# Mutating a minibinder against diadenosine tetraphosphate hydrolase

The target is diadenosine tetraphosphate hydrolase from an unclassified Synechococcus.

Target sequence: MAGLNCGVCEIQAELEPAADSLLYCGGPWLLRHHPHPSPLVGWLLLDTRRHVPGPDAFDEAEAAAFGPMLRRCSALVKELAGCDRVYAIAFGEGARHFHLHLIPRHGADSGTESWRVADLYRAVVAGEQLPADPVAVASFLCQARARCACW

Starting binder: QRKTFEEKLKEAKELAEEYEEKGFEVSGVHINYEDGDRAYITLRNPDFMLVIEVYRRGNRVRMKLYIYRYRR

Predicted starting complex, target first:
Amino acid sequence: MAGLNCGVCEIQAELEPAADSLLYCGGPWLLRHHPHPSPLVGWLLLDTRRHVPGPDAFDEAEAAAFGPMLRRCSALVKELAGCDRVYAIAFGEGARHFHLHLIPRHGADSGTESWRVADLYRAVVAGEQLPADPVAVASFLCQARARCACW
Amino acid sequence: QRKTFEEKLKEAKELAEEYEEKGFEVSGVHINYEDGDRAYITLRNPDFMLVIEVYRRGNRVRMKLYIYRYRR
């Protein structure tokens, strides 16, 4: 019954090659952009493909590939978003399928500070704050896919 | 199915023209015909950003208008 009533599983099932959000699907990991309304251009999600509730439940392939994937995906965000650093955050209370947020931290944008990113996310999702322009996200995705095609 | 997406996209472009007549400017257009058919038209005026989204959901193509007010 893994995957029933799971928003991450549903999103993954709807993704197609070259779909708007999908960037890479390799081995046990899948990389996608946060869908509209997204808080930032370059806000990525790194999912386990399998419905896994958290890191303590990774299988051997998931665990072995995680560090390399984390490094590779973080470098992608930093390069293409032009940000100062990349935050990696996993919260799981709403969705128990593991997904790691990779968030571009722009030093000039206080809304991307570590203690404020949850507020930014909430405000955008609630419609209280302007989301990233989906056309800008699409441009980002185009560039990111070209890079991921080399992986 | 491509025709259905193109018909909905034509409706979205007509809606964007109606908003341009009301003082909005088109600030971006993205159309993806690959698997998953999806398009965005972004329009702006001093107070609002509008996003017109055309997308496939199952065997239907839908159009949705999002209205976002700039923060104060």

All structures and binding changes here are computed predictions, not measurements.

## Round 1

The binder takes two mutations: asparagine 32 to aspartate and arginine 38 to lysine. Asn32 grazes target Ala18 and Ala19, while Arg38 forms a salt bridge with target Asp20. The variant and its parent are predicted to bind about equally, so the parent sequence stays. Asp32 has no steady contact and Lys38 only brushes Asp20, suggesting that the bridge is dispensable here.

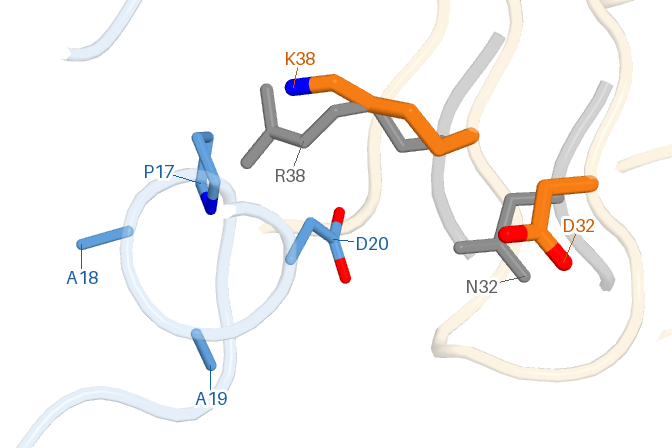
Arginine 38 to lysine and asparagine 32 to aspartate near target Ala18, Ala19 and Asp20, with old side chains gray, new ones orange and target residues blue. Only one of the repeated predictions is pictured each time, with dashes for its possible hydrogen bonds; some don't hold up in repeat predictions, and the text doesn't count them.

## Round 2

Tyrosine 40 to lysine replaces a ring on the binder's second strand that rests on target Pro134. The prediction is a worse binder, and the mutation is dropped. No reliable placement emerges; a flexible, charged chain probably cannot replace aromatic packing against proline.

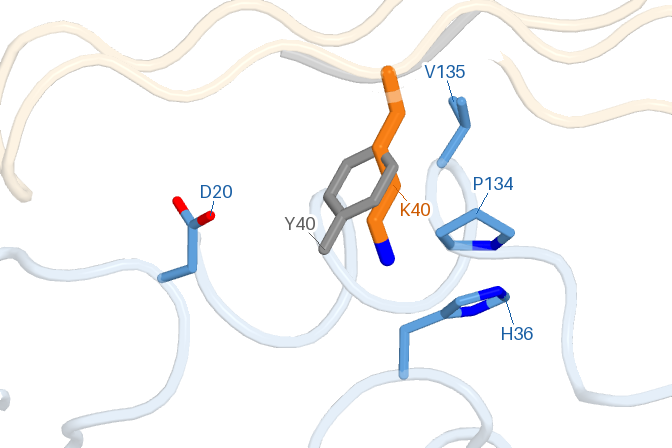
Tyrosine 40 to lysine, overlaid on the parent's pose, near target His36 and Pro134.

## Round 3

Glycine 28 to methionine adds a side chain where the binder's first strand skims target Val135. Modelled binding is weaker than in the parent sequence, which stays. The variant's position is uncertain, perhaps because there is no room for a side chain.

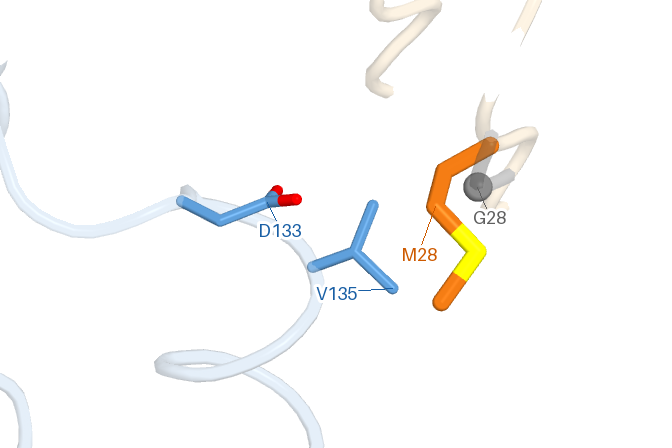
Glycine 28 to methionine near target Asp133 and Val135.

## Round 4

Histidine 30 to methionine alters a first-strand residue lying against target Val135 and Ala138. Variant and parent are expected to bind about the same, and histidine stays. Met30 keeps only the Ala138 contact, while binder Arg57 gains a salt bridge with target Glu14. The histidine ring appears inessential.

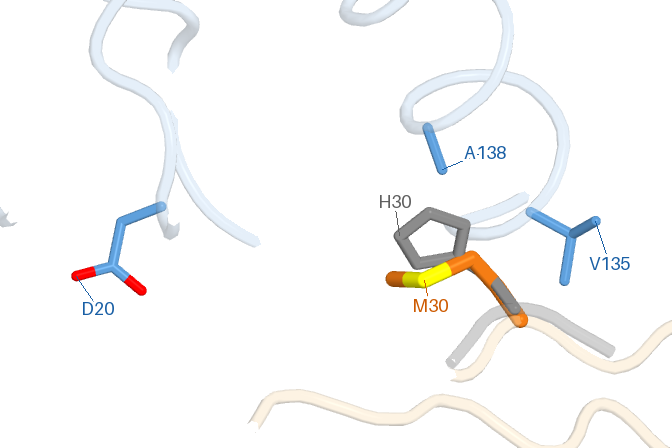
Histidine 30 to methionine near target Val135 and Ala138.

## Round 5

Histidine 30 to alanine shortens the same residue facing target Val135 and Ala138. This gives a better predicted binder, which becomes the parent sequence. Ala30 sits against Val135, although binder Thr42 loses its hydrogen bond to target Asp133. A methyl group may let the strand settle against this helix more easily than histidine or methionine does.

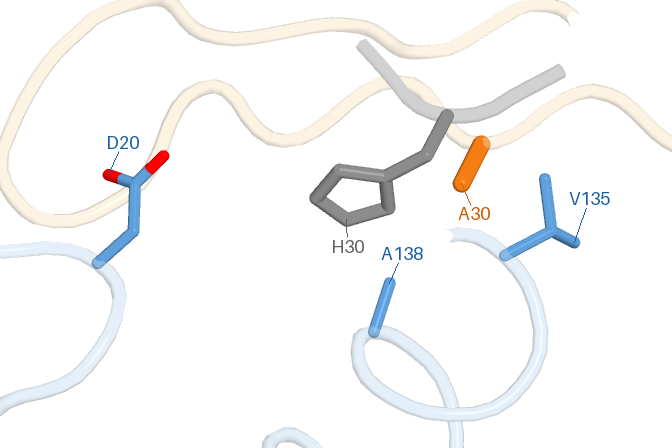
Histidine 30 to alanine near target Val135 and Ala138.

## Round 6

The binder mutations are threonine 42 to asparagine and tyrosine 68 to histidine. Thr42 touches target Asp133 and Pro134; Tyr68, on the fourth strand, hydrogen-bonds to target His36 and lies against it, Leu130 and Pro131. Predicted binding is far weaker than in the parent, so both are discarded. No dependable pose forms. Losing tyrosine's reach and hydroxyl is a plausible cause, but neither mutation is tested alone.

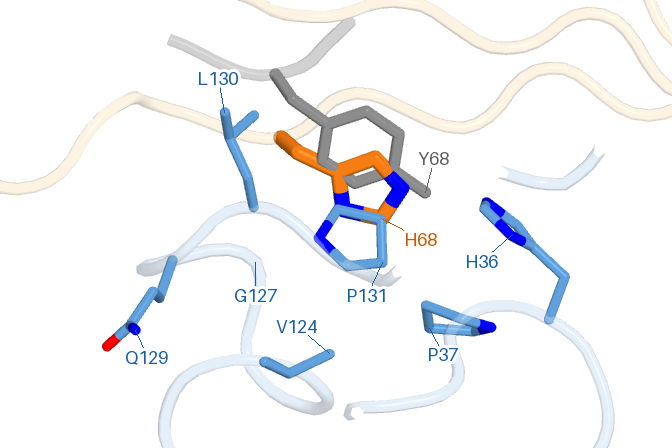
Tyrosine 68 to histidine near target His36, Leu130 and Pro131.

## Round 7

Glycine 36 to serine changes a binder loop residue with no steady target contact. The variant is computed to bind much like the parent and is not kept. Binder Ser36 and Asn32 now hydrogen-bond to target Asp20, and binder Arg71 to the backbone of target Glu128. These bonds may merely replace bonds to water.

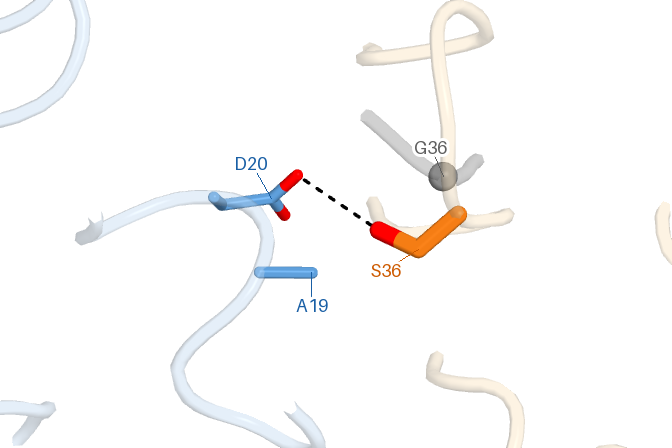
Glycine 36 to serine near target Ala19 and Asp20.

## Round 8

Valine 26 to alanine trims a first-strand binder residue that makes no lasting target contact. The result is a worse predicted binder, so valine stays. Ala26 is equally uninvolved, while binder Thr42 trades packing on target Pro134 for a hydrogen bond to Asp133. The contacts do not explain the loss; valine may support the binder's own sheet.

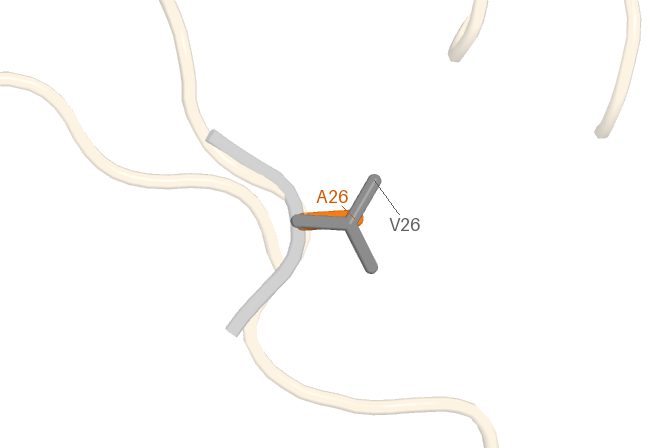
Valine 26 to alanine, with no target residue close enough to draw.

## Round 9

Tyrosine 70 to serine removes a ring near the binder's end that leans on target Leu130. Modelled binding is about as strong as in the parent, which is retained. Ser70 hardly reaches Leu130, and binder Thr42 regains its hydrogen bond to target Asp133. The ring seems to contribute little.

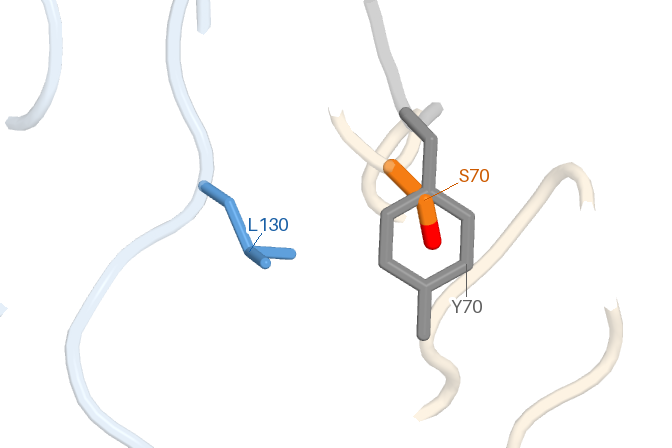
Tyrosine 70 to serine near target Leu130.

## Round 10

Arginine 71 to alanine shortens a binder tail residue that brushes target Gln129. Variant and parent bind alike in the prediction, so arginine stays. Ala71 has no steady contact, and binder Thr42 shifts as in round 8. That shift is therefore unlikely to explain the earlier loss.

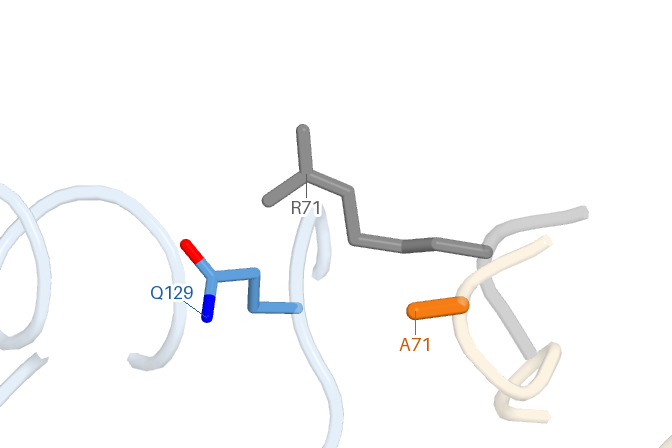
Arginine 71 to alanine near target Gln129.

## Round 11

Valine 29 to phenylalanine is paired with tyrosine 70 to glutamate. Binder Val29 grazes target Val135, and Tyr70 rests on target Leu130. The model gives a worse binder, and both are dropped. Phe29 still only grazes Val135, and Glu70 hardly meets Leu130, which binder Arg71 now touches. Since serine is tolerated at 70, the added charge or the bulk at 29 is a likelier cause than the missing ring.

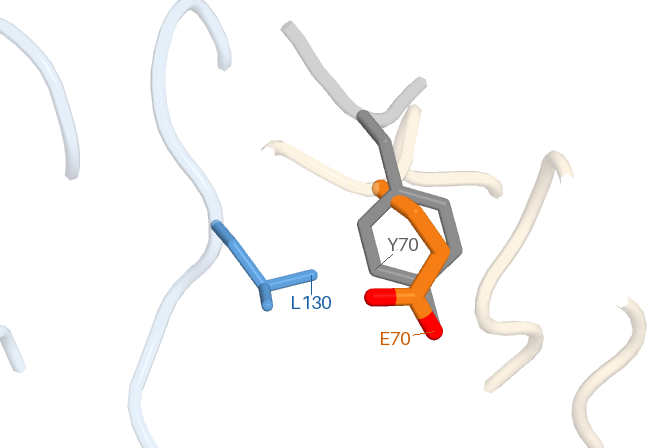
Tyrosine 70 to glutamate near target Leu130.

## Round 12

Aspartate 35 to tyrosine changes a binder loop residue that touches target Ala19 and forms a salt bridge with target Arg145. Predicted binding is stronger than in the parent, and this variant takes its place. Tyr35 lies against target Asp20 and Arg145, with a backbone-to-backbone hydrogen bond to Asp20. The ring probably offers broader packing while removing a negative charge near an acidic target loop.

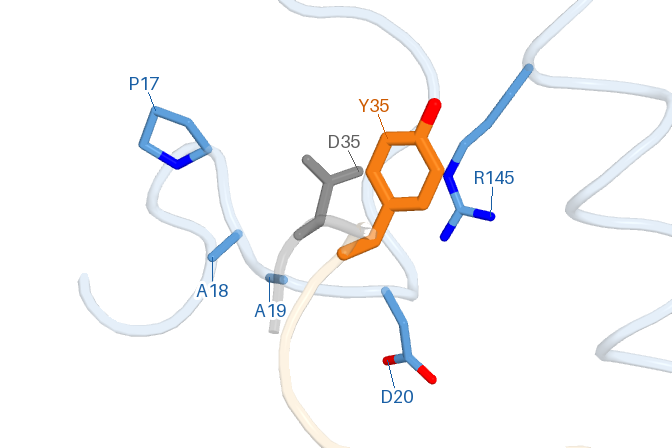
Aspartate 35 to tyrosine near target Ala19, Asp20 and Arg145.

## Round 13

The binder mutations are tyrosine 35 to phenylalanine and arginine 38 to tyrosine. Tyr35 contacts target Asp20 and Arg145, and Arg38 pairs with Asp20. The variant is predicted to bind far more weakly than the parent and is discarded. Phe35 keeps only Arg145, while Tyr38 skims Asp20, Ala138 and Arg145. Losing both holds on Asp20 may be responsible, though the mutations cannot be separated.

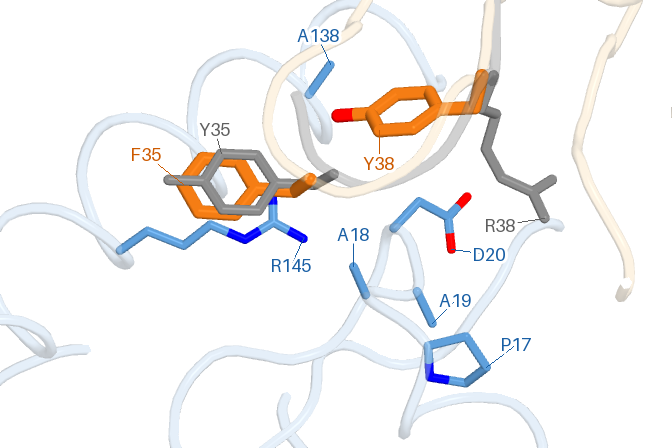
Tyrosine 35 to phenylalanine and arginine 38 to tyrosine near target Asp20, Ala138 and Arg145.

## Round 14

Glycine 28 to aspartate places an acid where the binder skims target Val135. The prediction is a far worse binder, so glycine stays. No trustworthy pose emerges. Crowding is plausible, perhaps compounded by repulsion from target Asp133.

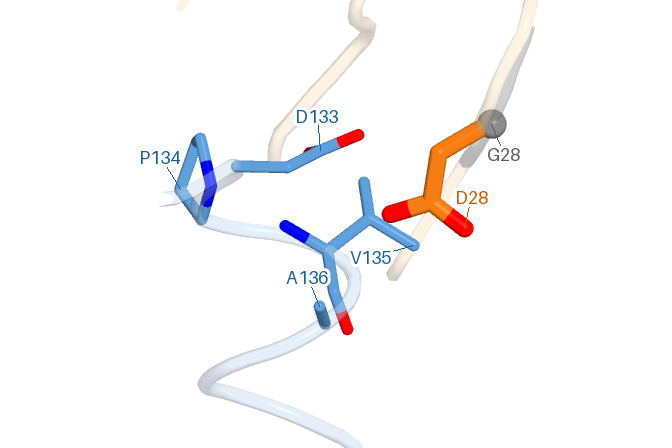
Glycine 28 to aspartate, overlaid on the parent's pose, near target Asp133 and Val135.

## Round 15

Glycine 28 to valine puts a branched, nonpolar group on the binder beside target Val135. Computed binding is far weaker than in the parent, which stays. Placement is again unreliable. With long, charged and branched replacements all losing, lack of space is the simplest inference.

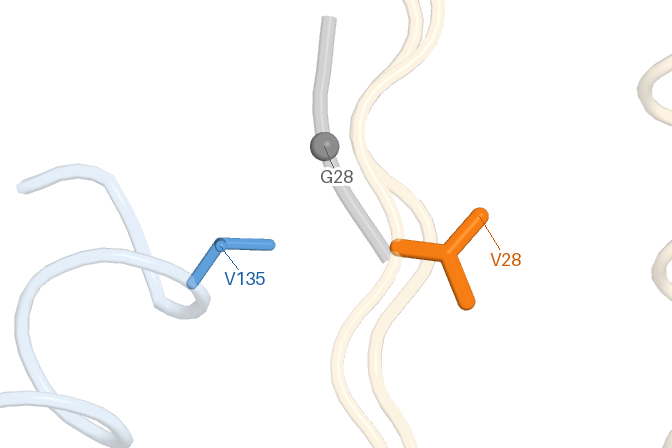
Glycine 28 to valine near target Val135.

## Round 16

Valine 29 to isoleucine comes with tyrosine 35 to aspartate. Binder Val29 grazes target Val135, while Tyr35 lies against target Asp20 and Arg145. The variant is expected to bind more weakly than the parent and is dropped. Ile29 keeps the glancing contact; Asp35 restores the Arg145 salt bridge but loses Asp20. This fits round 12's preference for tyrosine, although isoleucine may contribute.

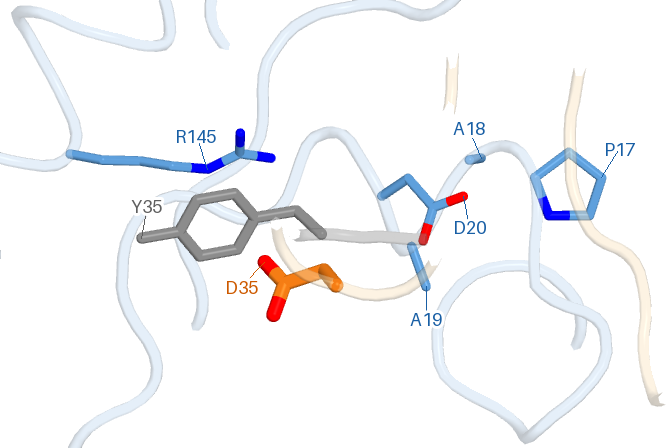
Tyrosine 35 to aspartate near target Asp20 and Arg145.

## Round 17

Methionine 49 to tryptophan and tyrosine 66 to tryptophan alter the binder's third and fourth strands. Met49 touches target Leu130 and Pro131, and Tyr66 touches target His36. The result is a far better predicted binder, and both are kept. Trp49 covers Pro131, Asp133 and Pro134, while Trp66 spans His36 and Pro37. Binder Thr42 and Arg44 lose their contacts with target Asp133, and Tyr35 loses its backbone bond to target Asp20. Broad rings against prolines probably outweigh these losses, though neither tryptophan can be credited alone.

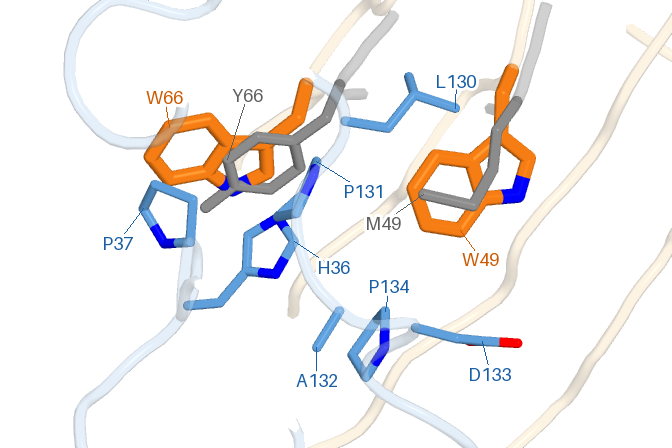
Methionine 49 to tryptophan and tyrosine 66 to tryptophan near target His36, Pro37, Pro131 and Pro134.

## What the target wants

The best design overall comes from round 17 and carries Ala30, Tyr35, Trp49 and Trp66. It has a confidently modelled interface and is predicted to bind far better than the start.

Final binder: QRKTFEEKLKEAKELAEEYEEKGFEVSGVAINYEYGDRAYITLRNPDFWLVIEVYRRGNRVRMKLWIYRYRR

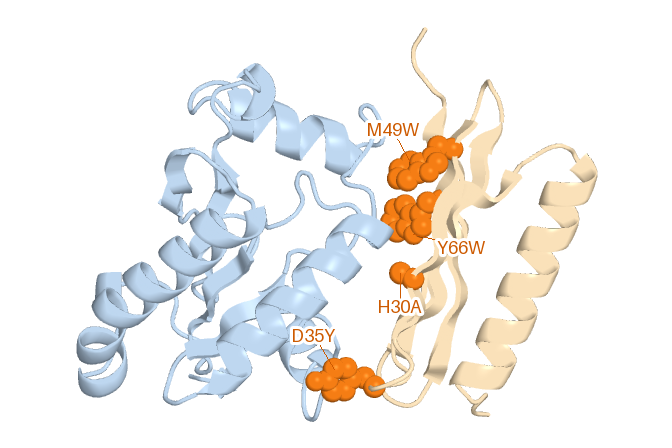
The final complex, with the target pale blue, the binder pale orange and side chains that differ from the start as orange spheres.

The predictions favor aromatic side chains over the target's His36, Pro37, Pro131 and Pro134. The binder supplies these through Tyr40, Trp49, Trp66 and Tyr68, with Val51 alongside and Tyr68 also hydrogen-bonding to His36. Opposite target Val135, they favor small residues: glycine at 28 and alanine at 30. At binder position 35, tyrosine against target Asp20 and Arg145 is preferred to aspartate. Binder Arg38 and Arg57 form salt bridges with target Asp20 and Glu14, but extra polar contacts bring no clear predicted gain, and positions 70 and 71 tolerate shortening.

The predictions argue against adding a side chain at binder position 28, putting lysine at 40 or trimming Val26. They also disfavor the paired mutations tried at 42 and 68, 35 and 38, and 29 and 70, where individual effects remain unresolved.